# Minibinder mutations against a Bacteroidota 3-oxoacyl-(acyl-carrier-protein) synthase

Target sequence: MDKCYINGIGSVSIQALDFTIYEGTPTVLQHRNTAVHPDYKAFIPAGMLRRMASGVKMGIFAARQAMQDADQQNLDAIITGTSLGCLQDSEKFLDAMIENQEEYLTPTSFIQSTHNTVAAQIALQLPSKAYNFTYVNGGNSFEAALFDGLQQIHTEEAQNILVGGLDETAPQFDHLFQLAGNYKTPDAAIDFQKPKTAGIPVGEGANFFILTNQQTENTYAELLDVHLFNSPRIHAEAEIEEFLSYHGLDRNSIDVLVLGYNADQQQQSFMDEYAVLFPNTPQAYYQHLSGAFDTASAYGLKVACEVLRQQELPKQLQYNQIKPIRLKHILLISQSRGTDYSFVLLRSC

Starting binder: NEEDELRKNAYFLLDEVQKIFNQYTNIKYIDPNIDSKELKKVKKQAMNELLEAVEDDDDDDDDDDDDDKELSKRLKKIKKKLIKVVKEILKS

Folding the sequences together gives this model.
């Protein structure tokens, strides 16, 4: 059984492209947060850019960046997770269906809105004929993709895998979710420590990773395990202990807990239920940097990997006041709407 | 308002259709070695799931005196357009 290493990372997020968690001033989170788009001509021919979905451009850029970071040319698999896919293209498709002439309602326009479009376009641009799969599992979409990649490495079915998570904002969709109370309104205060209002400060982005069976000087971390579930089979404490014990670990083995706090008053307790189980553990969060969305945990994985490779937990990630003595094991815990939960376990190299 | 409600329901309907279609495309476009008989079975299953998800909303309990008759008509129109587009794709 081969070990799984994360050797490369690529990201398009609401933060500037030169931002790092160690240097610079982060963009201040708003109630609605859109990505800072790079010059896509670096990786995409100019003639193709005009017709590409936003998520496709973000995905190709992040994928290429991850491959460059890992010095990886060939892939055995391309696996993506998305909750809503190319949401802006879905919005355009619905507009054409509802308000515009029906002559724009072709099979091609439907296909462009489908969730697998990002992974398919990445494959075309590389090019690659590798295994290609898109997971659509709500708040667990990224972790489903990550788990598939991990299993292929562990079983020696693959050696080099591109895995990513992505979602988009869309103006009409976001407005509807603001009205429904799922997204923050412009006047809502955003507080990750003690949220006073319902709704998430929605964001968007693409975060892609190279998984390999080979440790190199570029390696960020070992990916030990991924667990995803929709409701606990057992109590939270037992879920955590069962997961860790498979690796010969307990809660005291975890040097940093990376938590998916999303500033939504209605969701705070779901994350707190797990956080209280680690009373003496340094705690970090990341959605103040990424915004909140169903695949934001991919950004969480990015910052956790950076912390393990750098061996430093920066102050801007710190959720509690406990500082790490050692940085060997990081556990990421994510939830969405009290229904979609995941654990991701990392080890330093 | 009524336009916001229409769009919310339309996003839900489109999301359901996209998820079913994604299962089909995961099999068709990433497994070039799939047998043609197996592909036909997957197409048939996808079509059945799609029809079931959409047509169950069309049936029954028309005996509501809600004033949302115009909303209901527009949603039925959207469903019909979605079914037509997906049928065209699955025939290929």

All structures and effects on binding described here were computed rather than measured.

## Tyr11 to Arg, Ile89 to Val

This mutant scored far below the starting binder, the first parent sequence. In the binder's first helix, Tyr11 had rested against target Leu87, Leu94, Phe173 and Leu176 and hydrogen-bonded to Glu91. Ile89, in the third helix, had touched target Pro107, Phe110 and Ile111. The mutant could not be placed reliably, perhaps because charged arginine suited that largely hydrophobic pocket poorly.

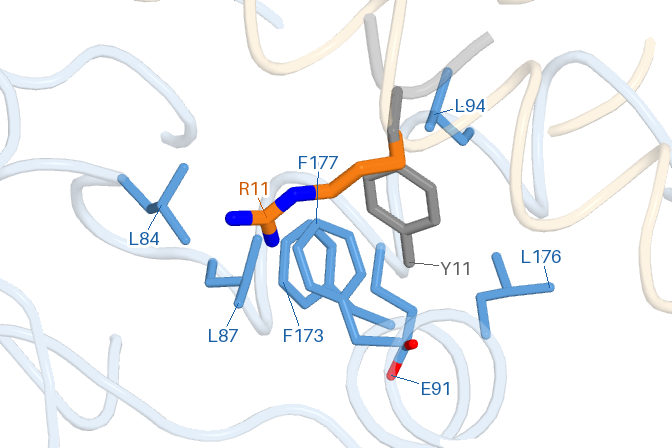
Tyr11 to Arg on the parent's pose, near target Glu91, Leu94 and Phe173, with the old side chain gray, the new orange and target residues blue. In every panel, a dashed line is a polar contact in that particular model; the text follows the consensus of the predictions, so the two can differ.

## Arg7 to Tyr, Gln18 to Ser, Phe21 to Tyr, Thr25 to His

Together, these first-helix mutations were predicted to impair binding. Tyr7 spread across target Leu94, Phe173 and Leu176, but exchanged arginine's salt bridge to Asp95 for a hydrogen bond. The shorter Ser18 lost hydrogen bonds to target Ser90 and Ser113. Tyr21 added contact with target Asn116, which His25 touched without threonine's hydrogen bond. The polar losses may have outweighed the extra packing.

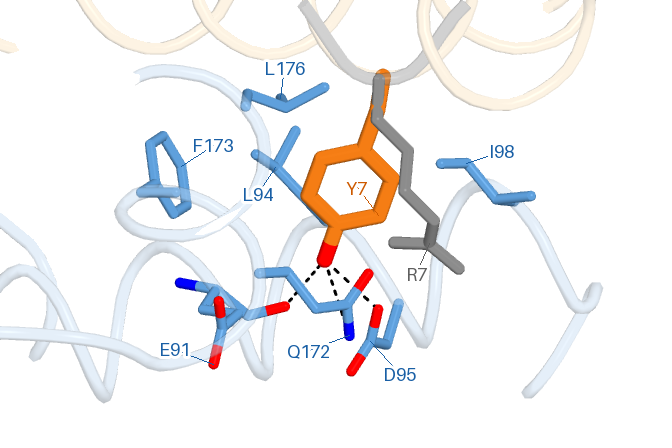
Arg7 to Tyr beside target Leu94, Asp95 and Gln172.

## Arg7 to Lys, Tyr11 to Asn, Val17 to Tyr, Phe21 to Ser

The mutant ranked far worse than the parent sequence, and its position on the target was uncertain. Lys7 preserved the positive charge, but Asn11 and Ser21 removed rings that had covered target Phe173 and Phe110, respectively. Tyr17 added bulk where valine had met Phe110. Losing both aromatic side chains was a plausible cause.

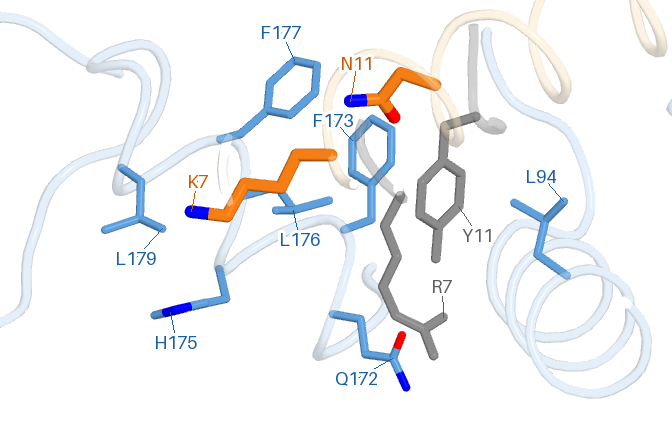
Tyr11 to Asn and Arg7 to Lys on the parent's pose, near target Leu94, Phe173 and Leu176.

## Leu6 to Ile, Leu14 to Phe, Asn22 to Phe, Glu88 to Lys

This combination scored below the parent sequence. Ile6 and Lys88 kept their contacts with target Ile98 and Pro107, respectively. Phe14 stayed against target Phe93, Leu94 and Phe110 and reached Ser113, while binder Gln18 lost its hydrogen bond to Ser90. Phe22 touched more of the target but could not reproduce asparagine's hydrogen bond to the Thr134 backbone. The larger rings may have cost useful polar contacts.

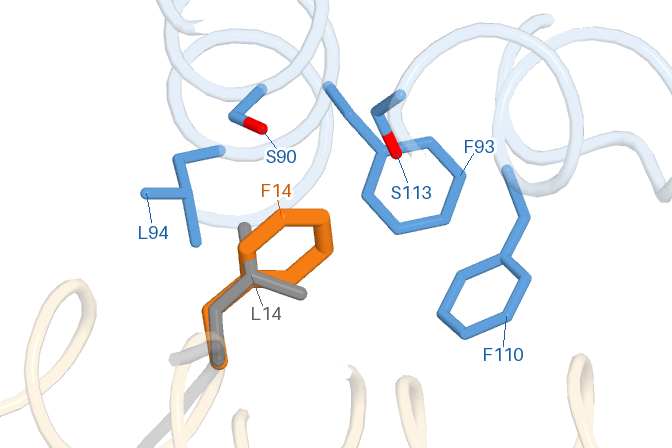
Leu14 to Phe among target Ser90, Phe93, Leu94, Phe110 and Ser113.

## Asn26 to His, Ile30 to Val

Predicted binding was impaired by this first-helix pair. His26 retained asparagine's contact with target Phe133 and its hydrogen bond to the Thr134 backbone. The smaller Val30 touched target Tyr131 instead of Phe133. Reduced cover of Phe133 may have mattered, though neither mutation was tested alone.

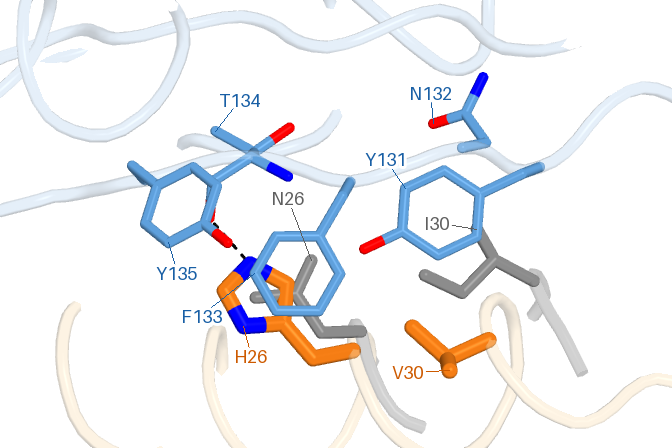
Asn26 to His and Ile30 to Val beside target Tyr131, Phe133 and Thr134.

## Asp4 to Gln, Phe21 to Tyr

These mutations were predicted to improve binding, and the mutant became the parent sequence. Gln4 still touched target Leu176, and Tyr21 kept a ring against target Phe110 and Thr114. Elsewhere, binder Lys81 gained a hydrogen bond to target Asn100, while binder Leu14 lost contact with Leu94. The contacts offered no clear explanation for the gain.

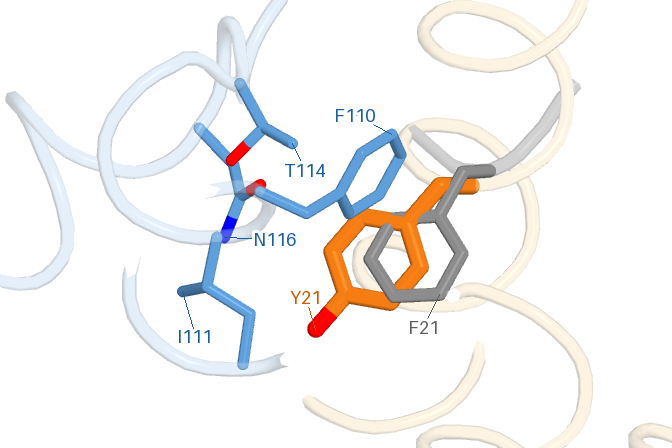
Phe21 to Tyr beside target Phe110 and Thr114.

## Ala10 to Met, Asn26 to Gly, Lys81 to Arg, Ile89 to Ala

The resulting mutant ranked far worse. Met10 extended from target Leu94 to Ile98, and Ala89 kept isoleucine's partners. Gly26, however, lost hold of target Phe133 and the Thr134 backbone, and glycine also tends to destabilize helices. In the third helix, Arg81 kept the hydrogen bond to target Asn100 but lost Met97 and Leu105. Either loss could have contributed.

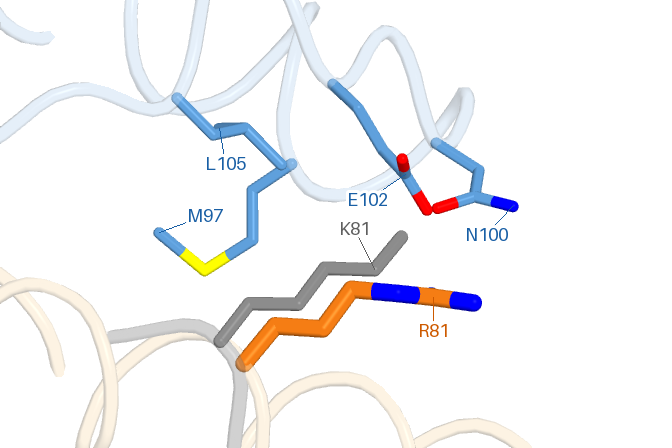
Lys81 to Arg near target Met97, Asn100 and Leu105.

## Gln4 to Asp, Thr25 to Val, Tyr29 to Asn, Val86 to Met

Scoring above the parent sequence, this mutant replaced it. The restored Asp4 still touched target Leu176, suggesting that glutamine had not been essential. Val25 met target Asn116 with a methyl in place of threonine's hydroxyl. Asn29 settled against target Asn132, which tyrosine had only grazed, and Met86 stayed on target Phe110. These modest changes did not single out a cause.

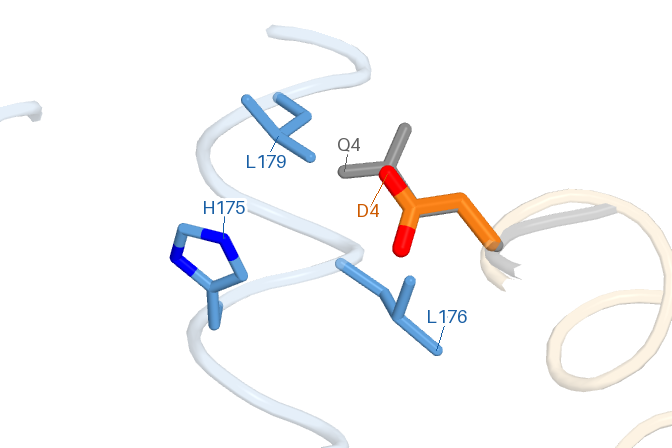
Gln4 to Asp near target His175, Leu176 and Leu179.

## Asp15 to Glu, Gln18 to Met, Val25 to Ile, Lys81 to Arg

This set was predicted to impair binding. Glu15, like aspartate, hardly reached the target, and Ile25 remained on target Asn116. Met18 filled glutamine's site without its hydrogen bonds to target Ser90 and Ser113, while Arg81 lost lysine's salt bridge to target Glu102. As with Ser18 earlier, the result was consistent with a preference for glutamine's long, polar side chain.

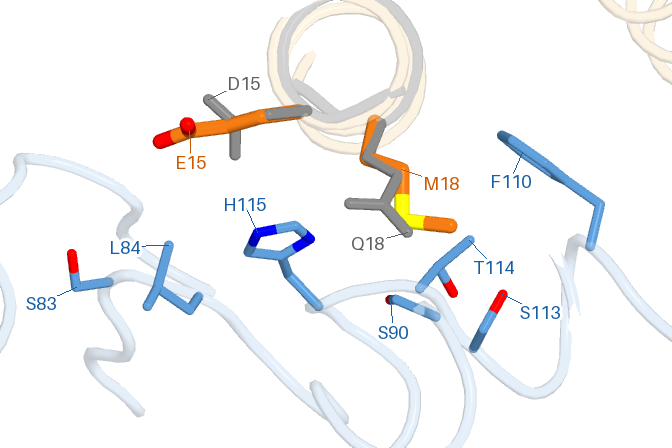
Gln18 to Met and Asp15 to Glu near target Ser83, Ser90, Ser113 and His115.

## Tyr11 to Phe, Asp15 to Phe, Glu16 to Pro, Ile89 to Val

The mutant ranked better and was carried forward as the parent sequence. Phe11 gave up the hydrogen bond to target Glu91 but stayed against Leu94, Phe173 and Leu176. Phe15 replaced a barely engaged carboxylate with a ring on target Leu84, Leu87 and Phe173, and binder Phe12 now reached Phe177. This wider hydrophobic contact probably helped. Pro16 made no lasting target contact. Val89 touched target Pro107, Phe110 and Ile111, and its acceptance here pointed to Arg11 as the first mutant's likelier problem.

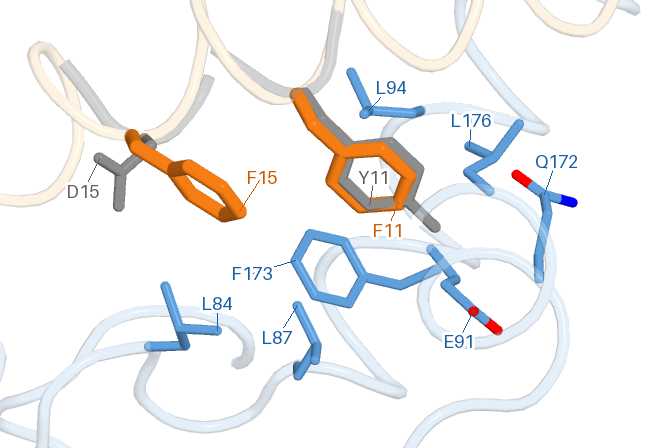
Tyr11 to Phe and Asp15 to Phe against target Leu84, Leu87, Leu94 and Phe173.

## Phe12 to Tyr, Phe15 to Met, Val25 to Thr, Asn26 to Ser

These first-helix mutations scored far below the parent sequence. Tyr12 only brushed target Phe177, and Met15 kept Phe173 but lost Leu84 and Leu87. Thr25 hydrogen-bonded to target Asn116, whereas the shorter Ser26 lost the bond to the Thr134 backbone. Thinner hydrophobic packing and that missing bond probably both contributed.

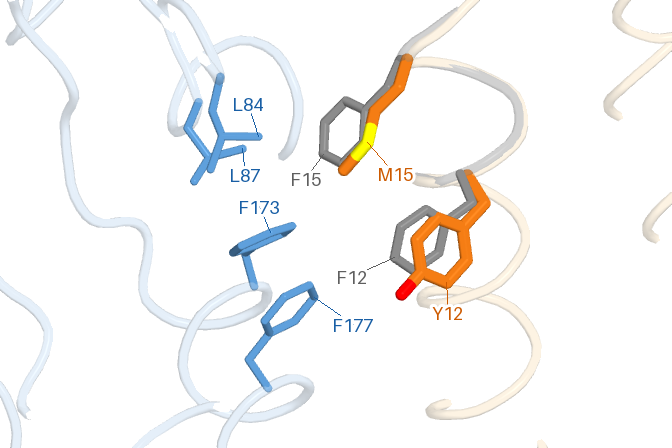
Phe15 to Met and Phe12 to Tyr near target Leu84, Leu87, Phe173 and Phe177.

## Leu14 to Ile, Asn26 to Glu, Lys81 to Trp, Glu88 to Asp

This mutant ranked far worse and yielded no dependable model of the complex. Branched Ile14 may have fitted poorly against target Phe93 and Phe110, and the Glu26 side chain could not donate a hydrogen bond to the Thr134 backbone. Trp81 put a bulky ring where lysine had met target Met97 and Glu102, and Asp88 shortened a side chain that had reached Leu105 and Pro107. Their separate effects remained unknown.

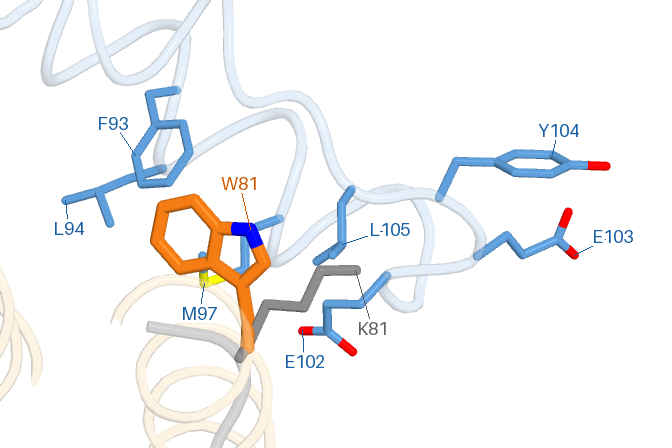
Lys81 to Trp on the parent's pose, near target Met97, Glu102 and Leu105.

## Lys8 to Leu, Phe12 to Trp, Lys77 to Pro, Lys84 to Asn

Predicted binding was essentially unchanged, so the parent sequence was kept. Leu8 lay against target Leu176 and Phe177, where lysine had made little contact, and Trp12 stayed on Phe177. In the third helix, Pro77 and Asn84 lost target Glu102 and Leu105, respectively. Gains and losses may have cancelled.

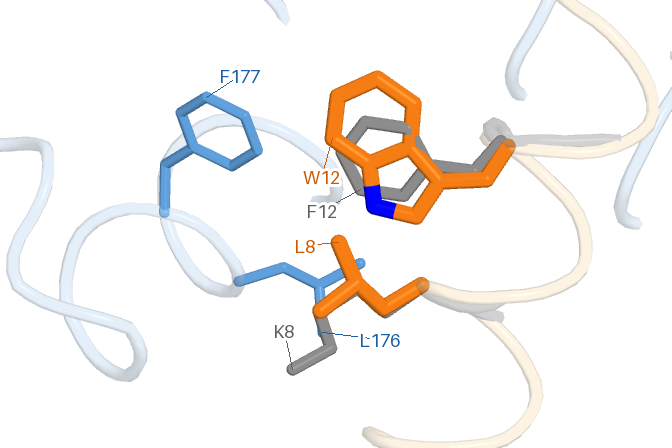
Lys8 to Leu and Phe12 to Trp beside target Leu176 and Phe177.

## Final sequence and target preferences

The best design ranked far better than the start and had a confidently predicted interface. It carried Tyr11 to Phe, Asp15 to Phe, Glu16 to Pro, Phe21 to Tyr, Thr25 to Val, Tyr29 to Asn, Val86 to Met and Ile89 to Val.

Final binder: NEEDELRKNAFFLLFPVQKIYNQYVNIKNIDPNIDSKELKKVKKQAMNELLEAVEDDDDDDDDDDDDDKELSKRLKKIKKKLIKVMKEVLKS

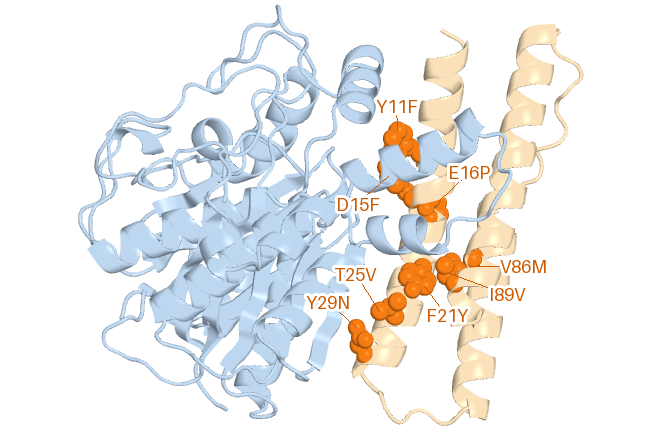
The final complex, with the target pale blue, the binder pale orange and side chains differing from the start as orange spheres.

Although mutations were always tested in groups, the predictions favored aromatic side chains at binder positions 11, 12 and 15, covering the target's hydrophobic patch around Leu87, Phe173 and Phe177. Leu14, Val17, Tyr21, Val85 and Val89 formed a second cluster around target Phe110.

The favored polar contacts were binder Arg7 with target Asp95, Gln18 with Ser90 and Ser113, Asn22 and Asn26 with the Thr134 backbone, and Lys81 near Met97 and Glu102. Every mutant that replaced one of these binder residues ranked worse. The predictions argued against trading them for extra bulk, and against charged or small polar side chains at position 11.